The target was an SH3 domain-containing protein from Streptomyces: MATAGALVLGGAVATASTASAAPNSKSCTSKPPAIDVHTYVETSNVKFRTGPSTKYTAKGLLTKGTKVYQPCQKGAWSYIKVTSGAHKGEKGWVAGQYLAIHMVLD

The starting binder was a nanobody (VHH): QVKLEESGGGLVQAGGSLRLSCAASGRTGRLLVAGWFRQTPGKERELVAAIEAVEDTTHYADSVKGRFTISRDNAKSTVYLQMNSLKPEDTAVYYCAARFGGDGLWYWGPGTQVTVSS

Predicted complex (target, then binder):
């Protein structure tokens, strides 16, 4: 499923990113099908959390229209990587009900 | 909560037709996106056809364009794959996947075997 990745970029302080090796993705129980979609946050002020339930600390808030990539899910919770906006590059969990999709056309 | 179940698979001669159904049961919302996938032994599951309900937008793998048609019936919570002009290369286990409004989750069916004999 997930590959552990320590990212080292030339001269950058890459060690700051090792804590984001996404141990939380291990709790995923299913994957989306390989249908090419755009996934985005549908509502305002969506909590972006360290784990797949409301008991986990919110890392911040995602705004409506924030683009994300969803590699997997657990129950009602989607594991995501943020691909736009203030949290770009961050991984974490959101309630799936707040994510919308559109199919990508050729 | 939601369960998908494929039906309509079986053995058919080349040139024949089959219609697959993917019925959703349990608490479902409105269909958002659905797709049919197929898998042969030793290969990864591949997308065959997909449909987005908002605008009835469809997508097909090149290998099935013109022969297969994906469609849906929201009243029955069912997605269909009409497969015409079947070839031995279409032999595979066919799976449906779907996402419904309300919970934002993807569901998969257990699959149905399609075997096309020459």
């Amino acid at each position: 499923m997930a590959t552990a990745g320590a990212l080292v970029l030339g001269g950058a302080v890459a060690t700051a990113s090792t804590a984001s090796a996404a141990p939380n993705s291990k709790s995923c129980t299913s994957k989306p099908p390989a249908i090419d979609v755009h996934t985005y946050v549908e509502t305002s002020n969506v909590k972006f959390r360290t784990g797949p339930s409301t008991k986990y600390t919110a890392k911040g808030l995602l705004t409506k229209g924030t683009k994300v990539y969803q590699p997997c899910q657990k129950g009602a919770w989607s594991y995501i990587k943020v691909t736009s906006g203030a949290h770009k590059g961050e991984k974490g969990w959101v309630a799936g009900q707040y994510l919308a999709i559109h199919m990508v056309l050729d | 909560q939601v369960k998908l179940e494929e039906s309509g698979g079986g053995l058919v001669q080349a040139g024949g037709s089959l219609r697959l159904s993917c019925a959703a049961s349990g608490r479902t919302g409105r269909l958002l996106v659905a797709g049919w996938f197929r898998q042969t032994p030793g290969k990864e599951r591949e997308l065959v056809a997909a449909i987005e309900a908002v605008e009835d937008t469809t997508h097909y793998a090149d290998s099935v364009k013109g022969r297969f048609t994906i469609s849906r019936d929201n009243a029955k919570s069912t997605v269909y794959l009409q497969m015409n002009s079947l070839k031995p290369e279409d032999t595979a286990v066919y799976y449906c996947a779907a996402r419904f409004g309300g919970d934002g989750l993807w569901y998969w069916g257990p699959g149905t075997q399609v075997t096309v004999s020459s």

The site centred on a largely nonpolar patch formed by target P32, P33, A34 and I35 in a loop and I101, H102 and M103 in a strand. Binder V33, F37, A50, W106 and W108 covered much of it, with CDR2 and CDR3 reaching its edges. Numbering is sequential along each chain, and every swap names a binder residue. All structures and binding effects here were computed, and none was measured.

The first trial combined A97Y, L105M and W106Y. A97 had touched target P33, binder L105 had rested against target G75 and A76, and W106 had spanned target P32, P33, I35 and I101. The variant came out far behind the start in the prediction. It had no reliable pose, and no single swap could be blamed.

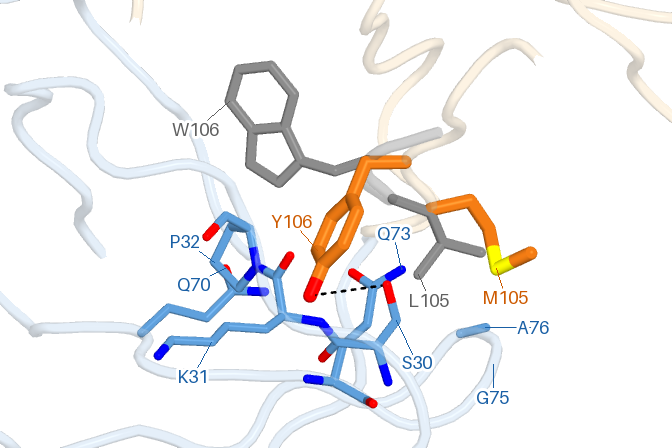
W106Y and L105M near target P32, Q73, G75 and A76, with old side chains gray, new ones orange and target residues blue. The close-ups each come from a single predicted structure, whose polar contacts are dashed; only those that persist from model to model count as bonds in the text.

L105Q changed only the CDR3 leucine beside target G75 and A76. It gave a predicted gain and became the baseline, the running best on which later swaps were made. Glutamine kept both contacts and hydrogen-bonded to target Q73, S78 and the A76 backbone. This polar edge probably suited an amide better than a hydrocarbon, although those bonds did not appear in every later model.

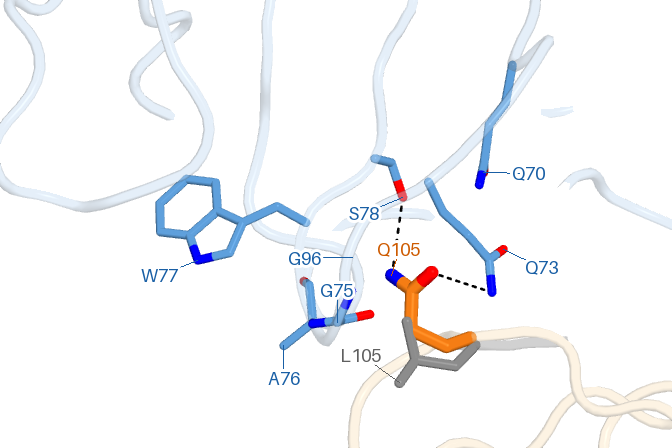
L105Q with target Q73, G75, A76 and S78.

G104Q added a side chain where glycine had only grazed target G96 and Q97. The prediction stayed about level, so the baseline stood. Q104 hydrogen-bonded to target E42 and the Q97 backbone, but several contacts elsewhere disappeared, perhaps cancelling the benefit.

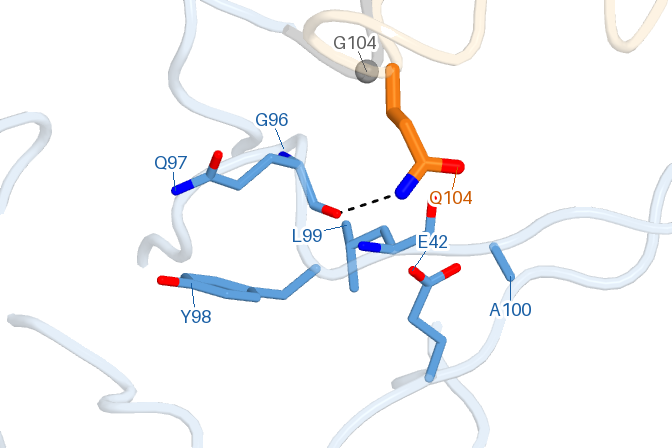
G104Q with target E42, G96 and Q97.

R99Y replaced a CDR3 arginine that had hydrogen-bonded to target Q70 and leaned on I101. This came out ahead in the prediction and was carried forward. Tyrosine gave up the hydrogen bond but kept target I101. Binder L32 now reached target A100 and I101, and R30 formed a salt bridge with target E42, suggesting that the ring helped CDR1 settle against the surface.

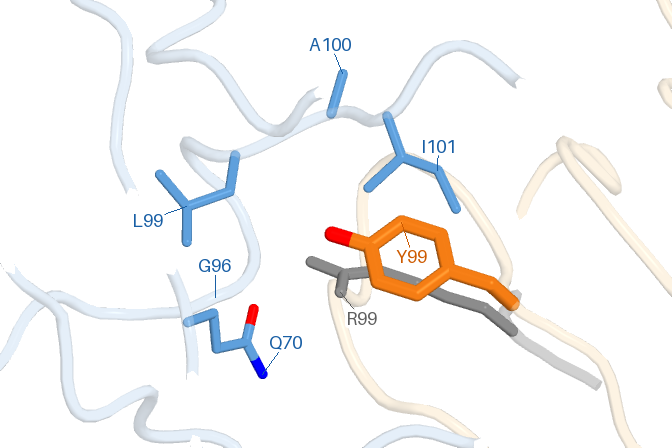
R99Y with target Q70, L99, A100 and I101.

Y99W enlarged that ring against target I101. A large predicted loss followed. Tryptophan still touched the isoleucine, but the R30 salt bridge vanished, L32 left target A100 and L47 left target I35. The extra bulk may have disturbed the surrounding fit.

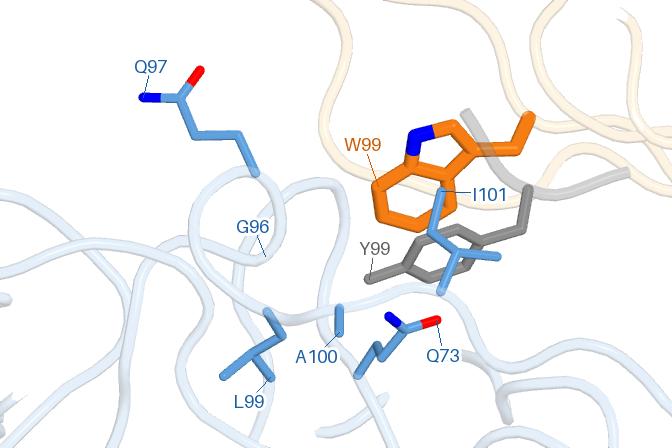
Y99W with target L99, A100 and I101.

The next trial joined R30E, A97L and G104A. R30 had paired with target E42, A97 had contacted target P33, and G104 had brushed target Q73, S78 and G96. The prediction put the trio far behind, with no dependable pose. Placing one acid near another was a plausible cause, but the swaps could not be separated.

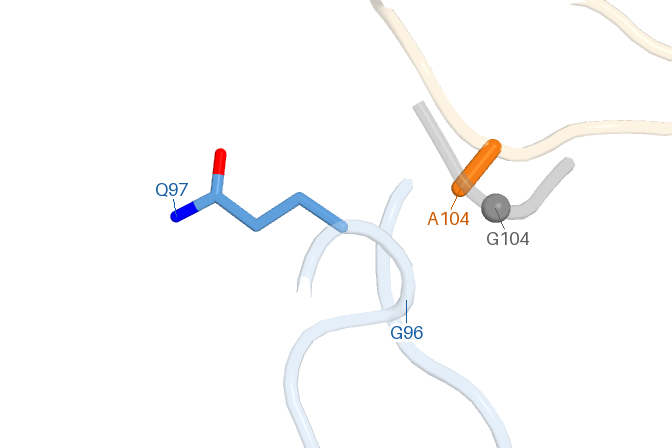
G104A beside target G96 and Q97.

G101R placed a positive charge at a CDR3 position with no consistent target contact. There was no clear predicted change, and the swap was set aside. R101 formed a salt bridge with target E42 while R30 lost its own, so one arginine apparently just replaced the other.

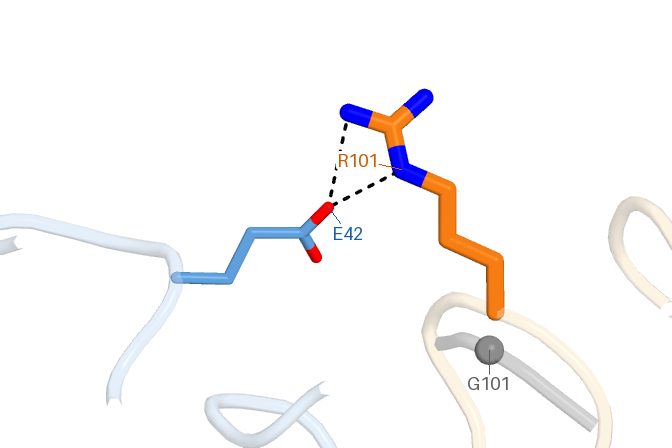
G101R with target E42.

G102F put an aromatic ring on a glycine that had skimmed target Q97. This was also a predicted tie, leaving the baseline unchanged. The ring made only marginal contact with the same residue and seemed to find nothing to fill, though Q105 regained hydrogen bonds to the target.

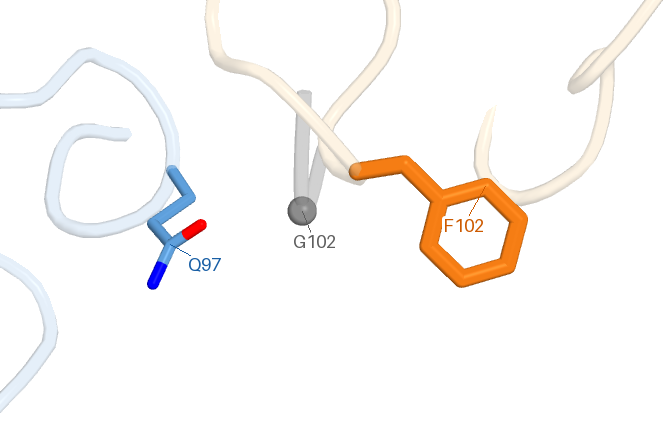
G102F beside target Q97.

A50I enlarged a CDR2 alanine lying against target I35. It fell far behind in the prediction. Isoleucine touched both target I35 and M103, but R30 lost target E42 and L32 lost target A100 and I101. A branched side chain here probably pushed the binder out of its earlier seating.

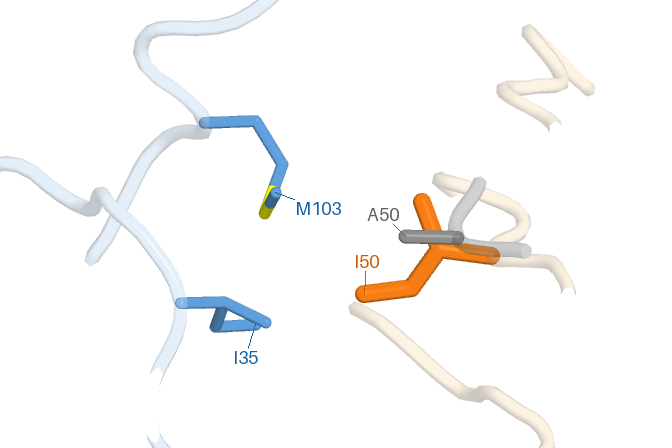
A50I with target I35 and M103.

Y99W, G101R and D103E were then tried together. Y99 had lain on target I101, G101 had lacked a steady partner, and D103 had shared a backbone-to-backbone hydrogen bond with target Q97. The result was a predicted loss. W99 touched target L99 and I101, and R101 paired with target E42, but the backbone bond and the R30 and L32 contacts were gone. Tryptophan was a likely contributor, given its effect alone.

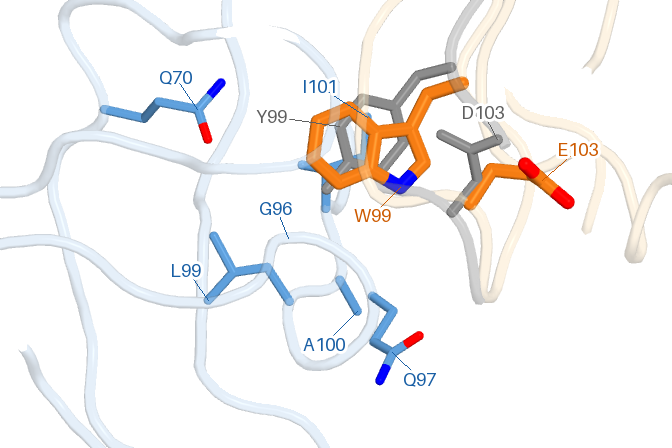
Y99W and D103E with target Q97, L99 and I101.

Another trial combined E52D, E55L and G101R. E52 had contacted target H102 and M103, hydrogen-bonding to the histidine and to the methionine's backbone, while E55 and G101 had no regular partners. The set came out ahead in the prediction, and all three swaps entered the baseline. D52 kept its predecessor's contacts except the histidine hydrogen bond, L55 settled against target H102, and R101 took target E42 from R30. Since G101R alone had been neutral, the CDR2 pair probably mattered, perhaps by giving the histidine a nonpolar neighbour, but neither swap was isolated.

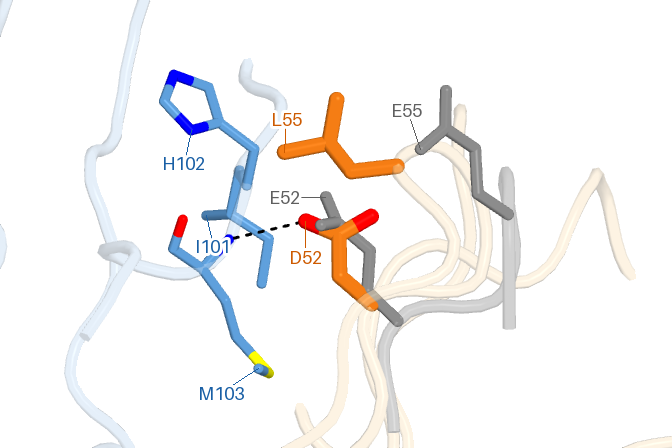
E52D and E55L with target I101, H102 and M103.

W106L shrank the residue bridging target P32, P33, I35 and I101. The predicted loss was large, and no trustworthy pose emerged. Leucine presumably could not replace the broad indole ring, whose flat face suits packing against prolines.

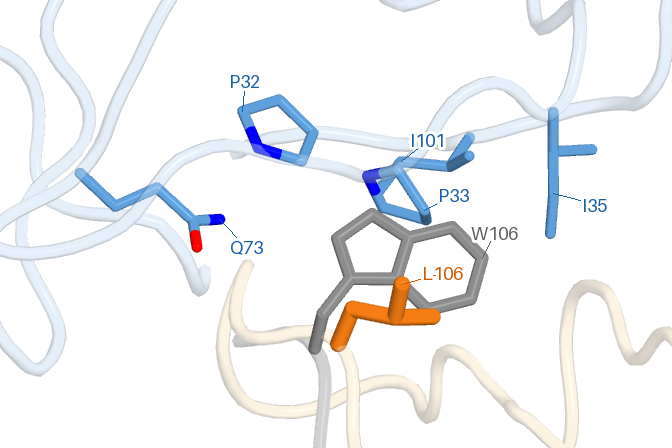
W106L with target P32, P33, I35 and I101.

I51K, G104T and W106I came next. I51 had grazed target M103, G104 had lightly touched target Q73, S78, G96 and Q97, and W106 had covered the proline and isoleucine patch. This variant finished far behind in the prediction, also without a credible pose. Removing tryptophan may have been enough, though the other swaps could have contributed.

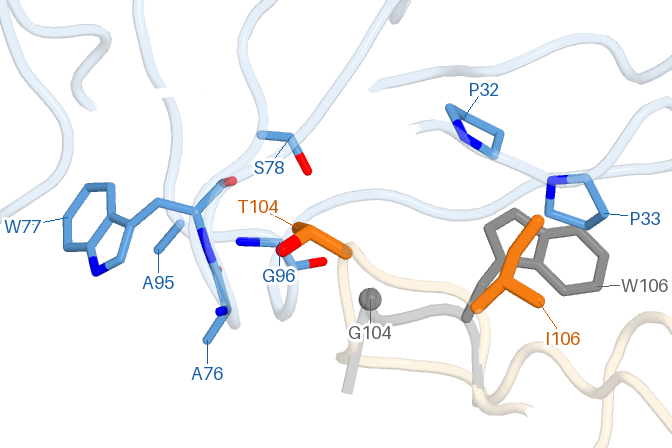
W106I and G104T, laid onto the earlier design's pose, near target P32, P33, S78 and G96.

Y99L exchanged the ring on target I101 for an aliphatic side chain. It produced a large predicted loss. Leucine kept that contact and new ones appeared elsewhere, but L32 left target A100 and I101, and L47 left target I35. As with tryptophan, touching the isoleucine was insufficient, which suggested that tyrosine's particular shape supported the wider interface.

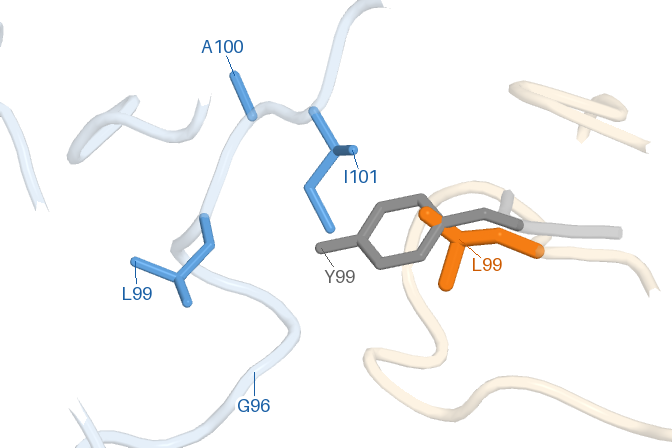
Y99L with target L99, A100 and I101.

R101H replaced the arginine paired with target E42. The prediction hardly moved, and arginine stayed. Histidine offered the same glutamate a hydrogen bond, consistent with a tolerant position where a salt bridge added little.

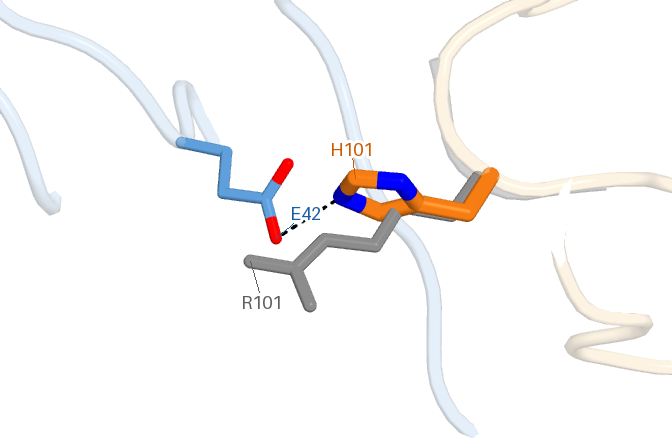
R101H with target E42.

I51S made a small polar residue of the isoleucine that had brushed target M103. The variant drew level in the prediction and was not kept. Serine's contact was equally faint, so this side chain probably contributed little to the interface.

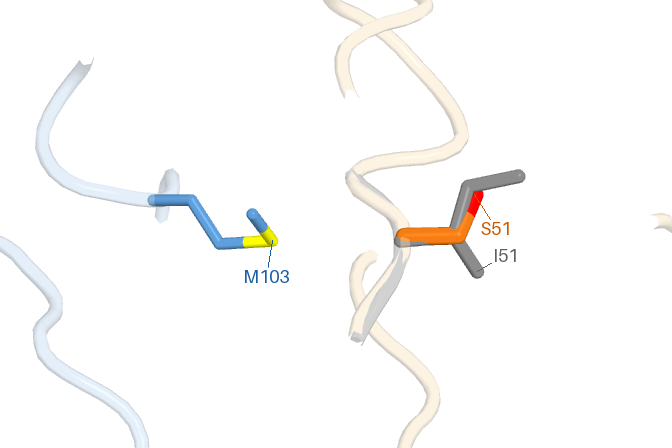
I51S near target M103.

V33I, I51V and G104N formed the next trial. V33 had nestled among target I35, I101 and M103, whereas I51 and G104 had made only glancing contacts. The prediction placed the combination far behind. I33 added target H102, V51 remained marginal, and N104 touched target G96 and Q97 and hydrogen-bonded to the L99 backbone. However, L32 and L47 lost their contacts. Crowding was possible, but its source was unresolved.

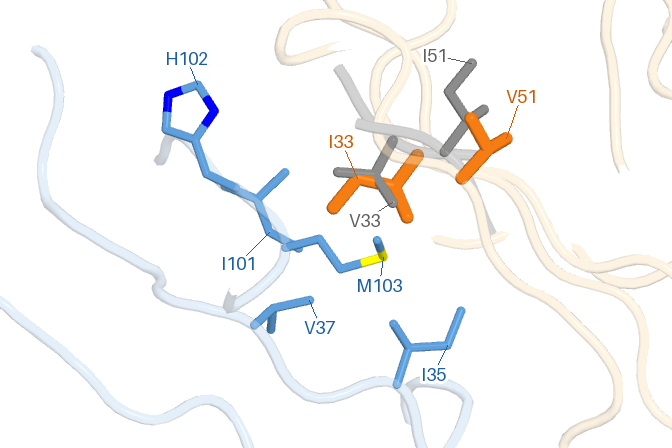
V33I and I51V with target I35, I101, H102 and M103.

T57W, A97L and Y99A altered residues that had touched target L105, P33 (faintly) and I101, respectively. Together they brought a large predicted loss. W57 kept target L105 and L97 reached target P33 and I35, but A99 scarcely met target I101, V33 lost target I35 and F37 lost target A34. Removing tyrosine and crowding the patch were both plausible explanations.

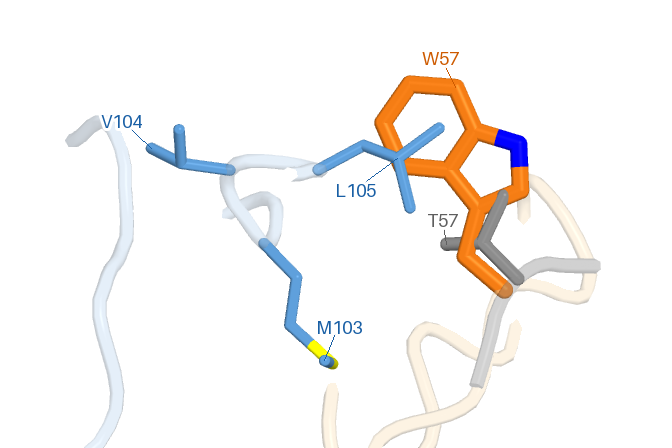
T57W with target M103, V104 and L105.

The best design carried E52D, E55L, R99Y, G101R and L105Q, and came out far ahead of the start in the prediction, with a confidently modelled interface: QVKLEESGGGLVQAGGSLRLSCAASGRTGRLLVAGWFRQTPGKERELVAAIDAVLDTTHYADSVKGRFTISRDNAKSTVYLQMNSLKPEDTAVYYCAAYFRGDGQWYWGPGTQVTVSS

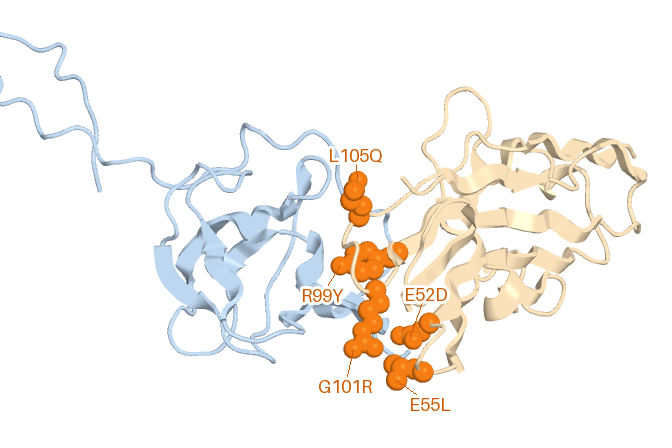
The whole final complex, with the target pale blue, the binder pale orange and side chains that differ from the start as orange spheres.

For this target, the predictions favored close nonpolar coverage of its P32, P33, I35, I101 and M103. Binder W106 supplied a broad ring and Y99 an intermediate one, surrounded by L32, V33, F37, L47, W108 and a small A50. At the edges, they favored polar Q105 beside target G75 and A76, and D52 with L55 along target H102 and M103, a pair tested only as part of a set. Binder position 101 accepted glycine, arginine or histidine near target E42, and single swaps at 51, 102 and 104 made little difference.

The predictions argued against replacing binder W106, putting tryptophan or leucine at 99, or enlarging A50 to isoleucine. Larger residues at 33 and 97 appeared only in losing combinations, so they remained suspects. Above all, added contacts tended not to pay in the models when the surrounding nonpolar contacts were lost.